# A nanobody against the helical face of a Complex 1 LYR domain protein

The target is a Complex 1 LYR protein domain-containing protein from Metazoa, a member of a family of small helical proteins, many of which help assemble mitochondrial complexes.

Target sequence: MTSGVTKRQVLSMYKLLMREAEKFPNYNFRSYALRRIRDGFKENKALTDLKQIKQQYEFATENLSIIKRQVIIPS

The binder is a nanobody, a single antibody domain that touches its target mainly through three loops, CDR1, CDR2 and CDR3. Both chains are numbered sequentially as shown.

Starting binder sequence: QVQLQESGGGLVEAGGSLRLSCLGSGLKYPLEQSGWFRQAPGKEREFVASIDAKTGTTNYADSVKGRFTISRDNAKNTVYLQMSSLKPEDTAVYYCAGLDRFLVLVWGQGTQVTVSS

In silico complex, binder last:
Amino acid sequence: MTSGVTKRQVLSMYKLLMREAEKFPNYNFRSYALRRIRDGFKENKALTDLKQIKQQYEFATENLSIIKRQVIIPS
Amino acid sequence: QVQLQESGGGLVEAGGSLRLSCLGSGLKYPLEQSGWFRQAPGKEREFVASIDAKTGTTNYADSVKGRFTISRDNAKNTVYLQMSSLKPEDTAVYYCAGLDRFLVLVWGQGTQVTVSS
């Protein structure tokens, strides 16, 4: 039995990451973030090791939480 | 604890100059985008300038173009903001910020710049 992550879950996670990264307040920071997320998605699609795929997915979920918190500039 | 530390702030007369420094230390990964933001009393924090670590590409807020210059020294892990022709409206707390390859955004504690007329 695999505890693996499905292709649909991976795609959905990277779509969420892209949506949150669009909220970065500076063009250069935002453009960099979007490129990194796209590159991360391409890297995940090339993986065949289920442990590596799961590790990358879990890292992406941690990044999503960090990005959501960070796009709100502290007052 | 503090991974970005600003210095160089202070009181300066209008028309004067200051150079801010932002030293990175204890960072888990090198910053790939770095920049300066500022917050005046009662206002939201606003973008001032940014620089890409690999390309050196810079960007500036319209209000500071031609007066401020951002630069970085990779060997010292330091980002600078050279401010010239300072105006009273430049008075703010200036924050250094950076973004690493894993999209972690790091902020400094800020340094006060006060421009008197």
């Amino acid at each position: 039995m695999t505890s693996g992550v499905t292709k649909r879950q991976v795609l959905s996670m990277y779509k969420l990451l892209m949506r949150e990264a669009e909220k970065f307040p500076n063009y250069n920071f935002r453009s960099y973030a979007l490129r990194r997320i796209r590159d991360g998605f391409k890297e995940n699609k090339a993986l065949t090791d289920l442990k590596q795929i799961k590790q990358q997915y879990e890292f992406a979920t941690e990044n999503l939480s960090i990005i959501k918190r960070q796009v709100i500039i502290p007052s | 604890q503090v991974q970005l530390q600003e210095s160089g702030g202070g009181l300066v007369e209008a028309g004067g100059s200051l150079r801010l420094s932002c030293l990175g230390s204890g960072l888990k990964y090198p910053l790939e985008q770095s920049g300066w933001f500022r917050q005046a009393p009662g206002k939201e924090r606003e973008f001032v300038a940014s620089i890409d670590a690999k390309t050196g590409t810079t960007n500036y807020a319209d209000s500071v173009k031609g007066r401020f210059t951002i630069s970085r020294d990779n060997a010292k892990n330091t980002v600078y903001l050279q401010m010239s022709s300072l105006k009273p409206e430049d008075t703010a707390v200036y924050y250094c910020a950076g973004l690493d390859r894993f999209l972690v955004l790091v902020w400094g504690q800020g340094t006060q710049v006060t421009v008197s007329s």

The site poses a mixed chemical problem. Its centre is greasy and aromatic: F29, Y32, A33, I37, F59, I66 and I67 of the target lie mostly on helices. Beside them stand two positive charges, R35 and R36. Polar groups, N26, N28, N63 and Q70, surround the rest, and E62 supplies an acid. A binder must cover the greasy surface without burying charges that lack a partner.

The starting nanobody met this surface mostly with CDR3. Its L103 packed among the target's Y32, A33, R36, I37 and I67, with L99, F102 and L105 on neighbouring greasy patches. In CDR1, E32 and Q33 lay against the target's Y32.

Each round made one or two swaps in the running best, and swaps were carried forward only when the new design scored above it. Scores express predicted binding. Structures and outcomes alike are computed, and no experiment has yet checked any of them.

## 1. S50A and R101M

The first round changed CDR2 and CDR3 together. S50 hydrogen-bonded to the target's N28. R101 made a backbone hydrogen bond to the target's R36, while its positive side chain sat close to that residue's like charge.

The pair scored level with the running best, which stayed as it was. Neither new side chain could be placed with confidence. Alanine cannot make a side-chain hydrogen bond, so the one to N28 was probably dispensable, unless R101M masked its loss.

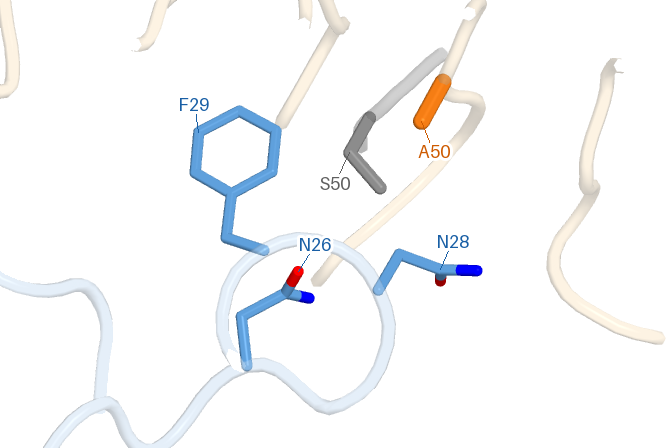
Close-up of S50A, with the old side chain in gray, the new one in orange and the target's N26, N28 and F29 in blue. The close-ups each come from a single predicted structure, whose polar contacts are dashed; some don't hold up in repeat predictions, and the text doesn't count them.

## 2. Q33E and R101F

Q33, in CDR1, packed on the target's N28, F29 and Y32. It became glutamate, while R101, with its backbone bond to R36, became phenylalanine.

This design scored below the running best and was set aside. The model gave no dependable position for either residue. A negative charge facing the aromatic rings of F29 and Y32 is a plausible cause, but R101F could equally have contributed.

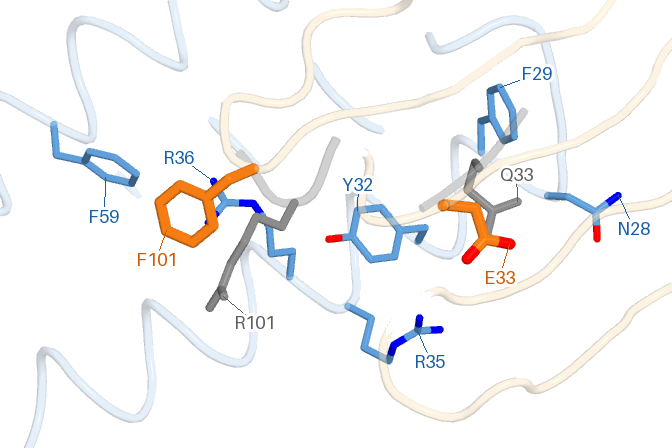
Close-up of Q33E and R101F, with the target's N28, F29, Y32, R35, R36 and F59.

## 3. Q33W and V104T

The same CDR1 position was next given tryptophan, again in place of a glutamine touching N28, F29 and Y32. In CDR3, V104, which only grazed the target's I66 and Q70, became threonine.

The double swap scored far above the running best and replaced it. W33 packed on the target's F29 and Y32, while T104 kept the same light touch as V104. The whole binder also shifted: E32 exchanged its contacts with the target's Y32 for a salt bridge to R36, D52 in CDR2 formed one with R35, and F47 moved from N26 to N28. A large aromatic side chain probably suits the F29 and Y32 surface, though this round cannot separate W33 from T104.

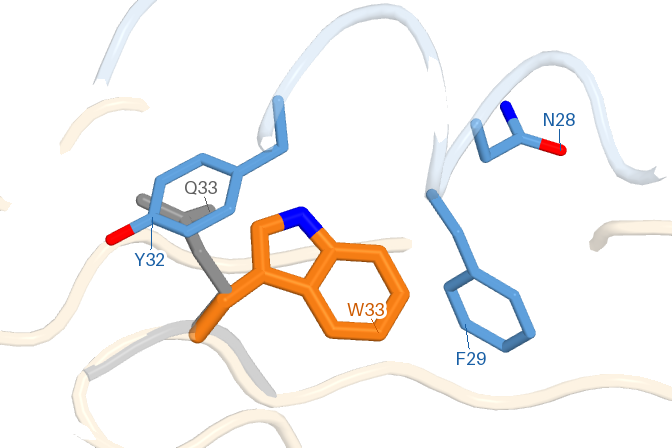
Close-up of Q33W, the old binder laid onto the new pose, with the target's N28, F29 and Y32.

## 4. F102T and L103K

Two neighbours in CDR3 changed here. In the shifted pose, F102 packed on the target's F59, E62, N63 and I66. L103 packed on Y32, A33, I37 and I67, and its backbone hydrogen-bonded to Q70.

The result scored far below the running best, which was kept. No trustworthy placement emerged for T102 or K103. Both swaps put polar or charged groups where greasy ones had been, which likely suits this surface badly; the share owed to each is unknown.

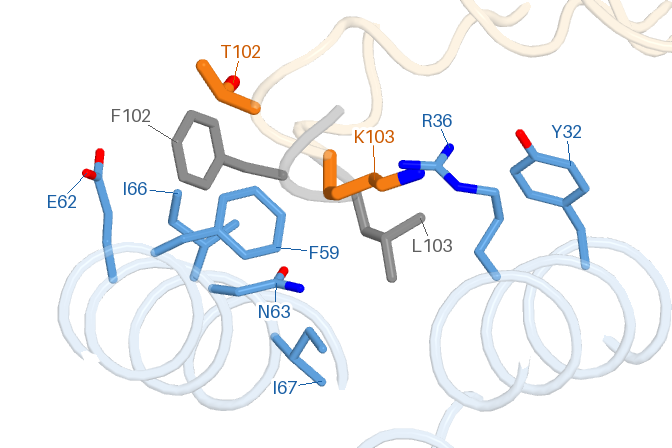
Close-up of F102T and L103K, the variant laid onto the earlier design's pose, with the target's Y32, R36, F59, E62, N63, I66 and I67.

## 5. L99F and L105H

L99 packed on the target's F29 and Y32. L105 packed on F29, with a backbone hydrogen bond to Q70. They became phenylalanine and histidine.

Far below the running best was where this pair scored, so neither swap was kept. Yet the modelled contacts grew: F99 added F24 to its neighbours, and H105 packed on Q70 as well as F29, gaining a second hydrogen bond to Q70. The contacts do not explain the drop.

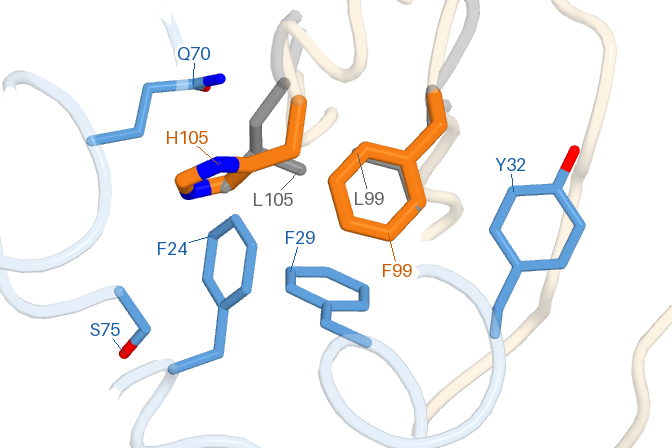
Close-up of L99F and L105H, with the target's F24, F29, Y32, Q70 and S75.

## 6. E32H and W33F

Both swaps fell in CDR1. E32 held its salt bridge to the target's R36, and W33 lay on F29 and Y32.

The design scored below the running best and was dropped. H32 made only slight contact with the target's Y32 and R36. F33 still reached N28, F29 and Y32, but elsewhere R101 lost its packing on F59 and W107 its packing on F29. Phenylalanine is smaller than tryptophan and may have covered the site less well, though E32H changed alongside it.

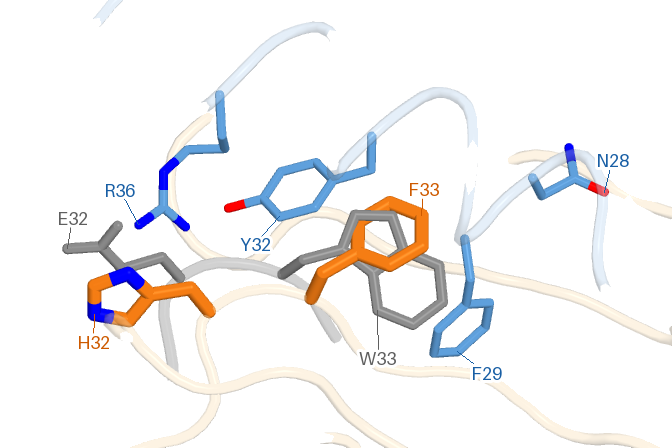
Close-up of E32H and W33F, with the target's N28, F29, Y32 and R36.

## 7. E32D and L99P

E32, still paired with the target's R36, was shortened to aspartate. L99, on F29 and Y32, became proline.

The pair scored far below the running best, which again stood. D32 packed on the target's Y32 instead of bridging to R36, and P99 kept Y32 but lost F29. F37, A97 and W107 also left F29, while K54 came close to the like charge of R35. Proline's smaller side chain may have left F29 poorly covered, but the two swaps cannot be told apart.

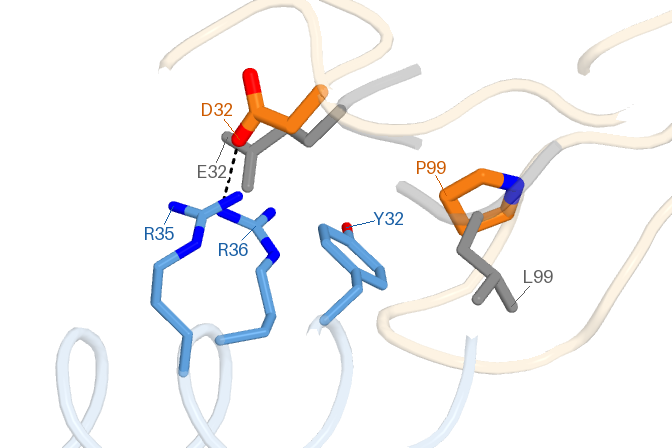
Close-up of E32D and L99P, the old binder laid onto the new pose, with the target's Y32, R35 and R36.

## 8. R101L and F102W

R101 made its backbone hydrogen bond to the target's R36 and packed on F59. Next to it, F102 filled the patch formed by F59, E62, N63 and I66. They became leucine and tryptophan.

This variant scored far below the running best and went no further. Neither replacement settled into a reliable position. Tryptophan is bulkier than phenylalanine and may not fit the same space, but R101L clouds that reading.

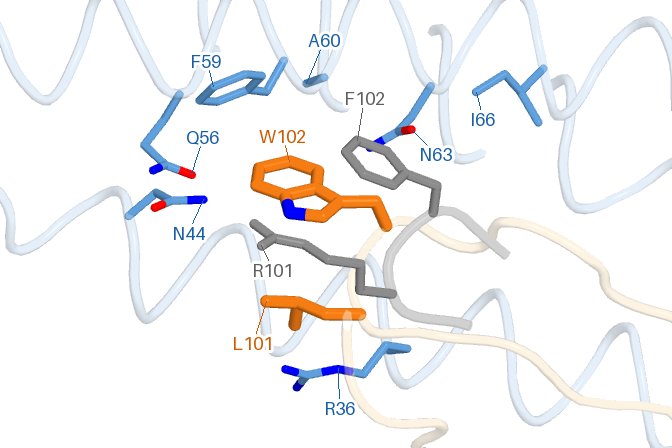
Close-up of R101L and F102W, with the target's R36, N44, Q56, F59, A60, N63 and I66.

## 9. E32M

This round made a single swap, replacing the acid at E32, and with it the salt bridge to the target's R36, with uncharged methionine.

The change scored above the running best and was carried forward. M32 made only light contact with the target's Y32 and R36. The salt bridge was evidently not needed for a good predicted score, but the contacts do not show why methionine did better.

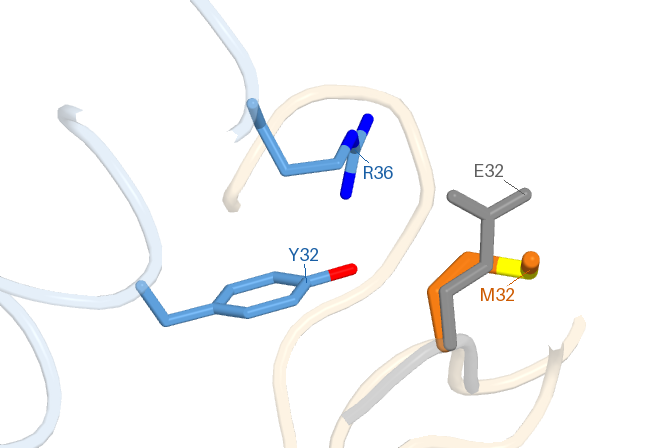
Close-up of E32M, with the target's Y32 and R36.

## 10. T104V

Another single swap returned T104, which lightly touched the target's I66 and Q70, to the valine of the starting design.

It scored far below the running best, so threonine stayed. V104 had no confident placement. The two side chains are similar in size, so threonine's polarity may matter here, but such slight contacts do not account for so large a drop.

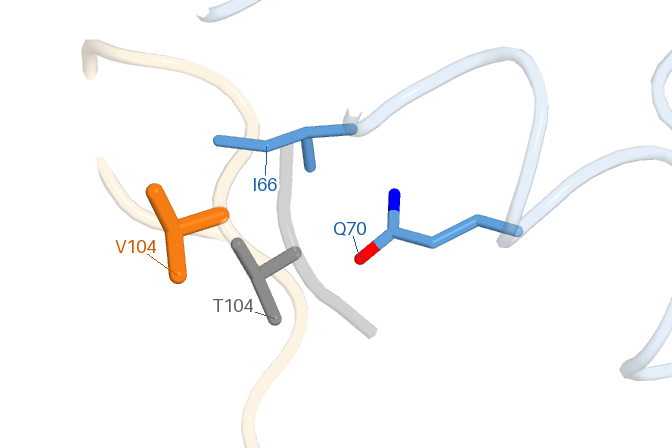
Close-up of T104V, with the target's I66 and Q70.

## 11. D52L and F102Q

D52, in CDR2, formed a salt bridge with the target's R35; F102 packed on F59, E62, N63 and I66. Leucine and glutamine took their places.

The design scored far below the running best and was not kept. Both new residues were left without a firm position. Leucine cannot pair with R35 and glutamine has no aromatic ring, so either loss, or both, may be to blame.

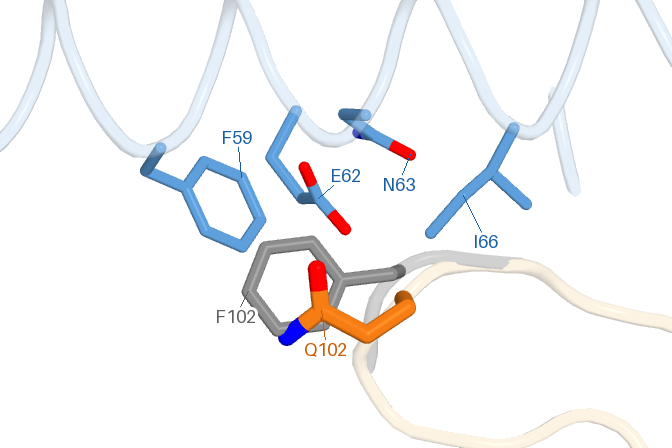
Close-up of F102Q, the variant laid onto the earlier design's pose, with the target's F59, E62, N63 and I66.

## 12. L103T and L105S

L103 sat among the target's Y32, A33, I37 and I67, and L105 against F29. Each also made a backbone hydrogen bond to Q70. Both were cut down to small, polar side chains.

Once more the score fell far below the running best, which was unchanged. The model was unsure where T103 and S105 would lie. Lost greasy contact is the likely reason, without showing which leucine mattered more.

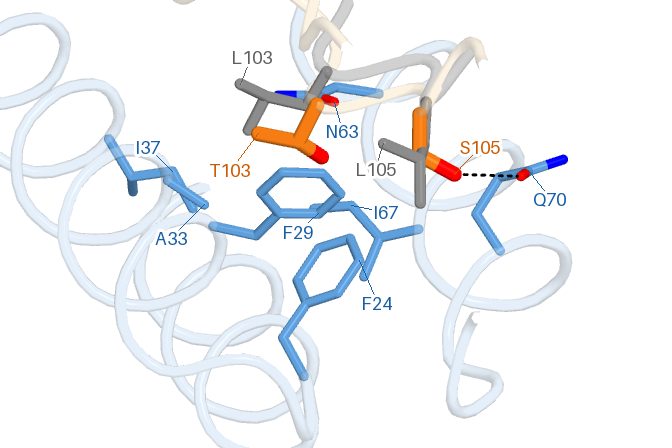
Close-up of L103T and L105S, with the target's F24, F29, A33, I37, N63, I67 and Q70.

## 13. D52E and F102H

D52 was lengthened to glutamate, keeping the charge that paired with the target's R35. F102, on F59, E62, N63 and I66, became histidine.

The pair scored far below the running best and was discarded. Neither residue was confidently placed. Histidine keeps an aromatic ring but is more polar than phenylalanine, which may suit F59 and I66 less well; D52E remains a possible contributor.

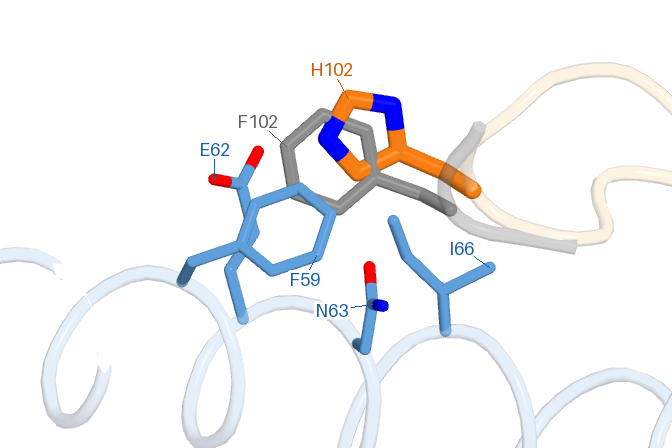
Close-up of F102H, with the target's F59, E62, N63 and I66.

## 14. R101K and L105V

R101 offered the target's R36 a backbone hydrogen bond and packed on F59. L105 packed on F29 and bonded to Q70 through its backbone. Lysine and valine replaced them, both conservative changes.

Together they scored above the running best and became part of it. K101 reproduced the contacts of R101, while V105 kept its own and added packing on Q70. Valine's smaller greasy side chain may suit this spot, but the gain cannot be assigned to either swap.

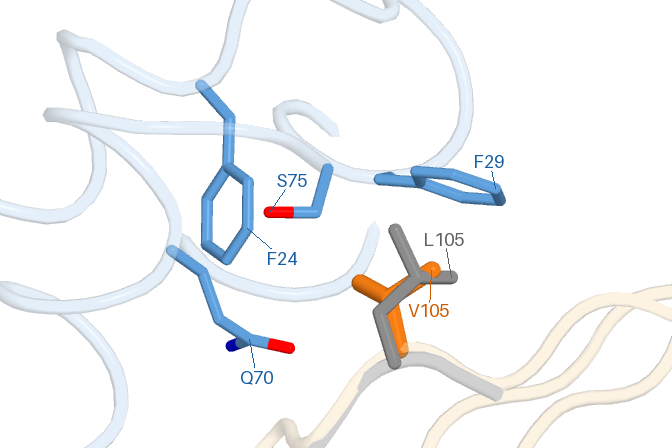
Close-up of L105V, with the target's F24, F29, Q70 and S75.

## 15. K101R and F102R

K101 went back to arginine, and F102, still on F59, E62, N63 and I66, also became arginine.

This design scored below the running best, so lysine and phenylalanine remained. R101 recovered the same contacts as K101. R102 gained a salt bridge to the target's E62 and stayed against F59 and I66, but lost N63. That new charge pair perhaps did not make up for the lost aromatic ring, though K101R was changed too.

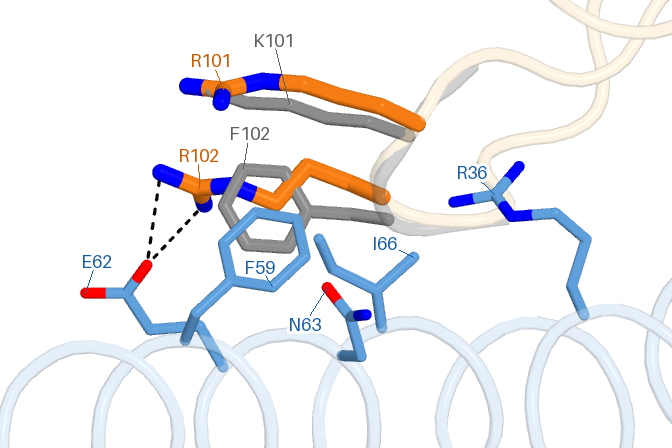
Close-up of K101R and F102R, with the target's R36, F59, E62, N63 and I66.

## 16. A97W and V105W

A97 packed on the target's F29. V105 packed on F29 and Q70, with its backbone bonded to Q70. Both became tryptophan.

The outcome was a score far below the running best, which was retained. Neither tryptophan had a dependable position. Two much larger side chains around F29 were probably too bulky, though either alone might have been enough.

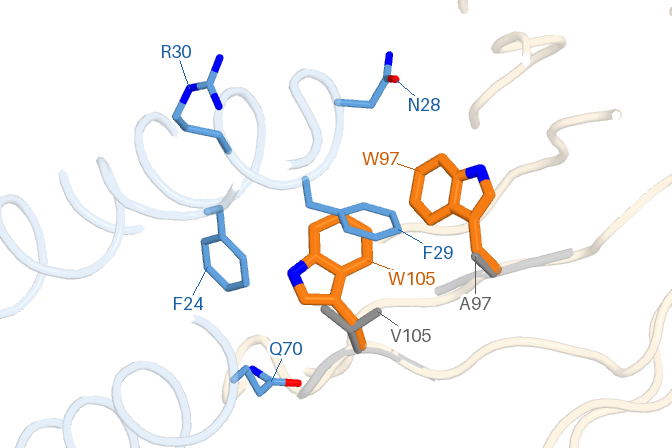
Close-up of A97W and V105W, the variant laid onto the earlier design's pose, with the target's F24, N28, F29, R30 and Q70.

## The final design

The overall best was the design from round 14, carrying E32M, Q33W, R101K, V104T and L105V. It scored far above the starting nanobody, and its modelled interface is confident.

Final binder sequence: QVQLQESGGGLVEAGGSLRLSCLGSGLKYPLMWSGWFRQAPGKEREFVASIDAKTGTTNYADSVKGRFTISRDNAKNTVYLQMSSLKPEDTAVYYCAGLDKFLTVVWGQGTQVTVSS

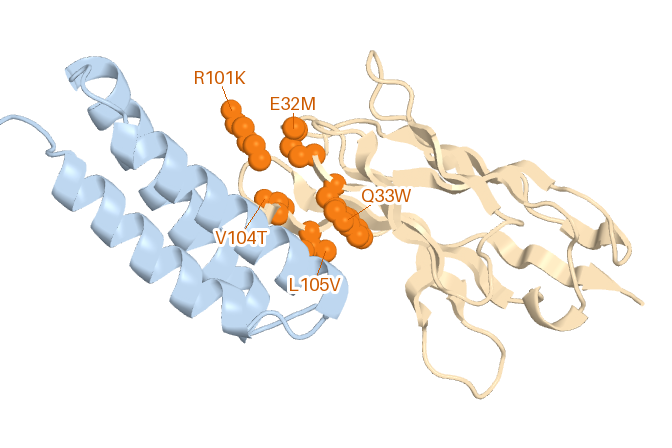
The whole final complex, with the target in pale blue, the binder in pale orange and the side chains that differ from the start as orange spheres.

## What this target wants from a binder

The predictions favor a greasy, aromatic core centred on the target's F29 and Y32. Position 33 does best with tryptophan; glutamate and phenylalanine there both came with lower scores, each alongside another swap. Leucine at 99 and alanine at 97 help cover F29, and no replacement tried at either improved the design. At 105 a modest greasy side chain is favored: valine came with a gain, while histidine, serine and tryptophan came with large losses.

Position 102 wants phenylalanine against F59 and I66. Threonine, tryptophan, glutamine, histidine and arginine all accompanied lower scores, even when arginine paired with E62. Position 103 wants leucine among Y32, A33, I37 and I67; lysine and threonine fared far worse in company.

Charge needs more care. D52 faces R35 and is worth keeping, although both of its replacements were tried beside changes at F102. An acid facing R36 is not required, since methionine at 32 did better on its own. Position 101 holds R36 through its backbone, and lysine is the favored side chain there, though never tested alone. Threonine at 104 is strongly favored over valine, for reasons the contacts leave open.

The main things to avoid are polar or charged replacements in the greasy core and oversized side chains around F29. Added contacts are also a poor guide by themselves: round 5 gained several and still scored far lower.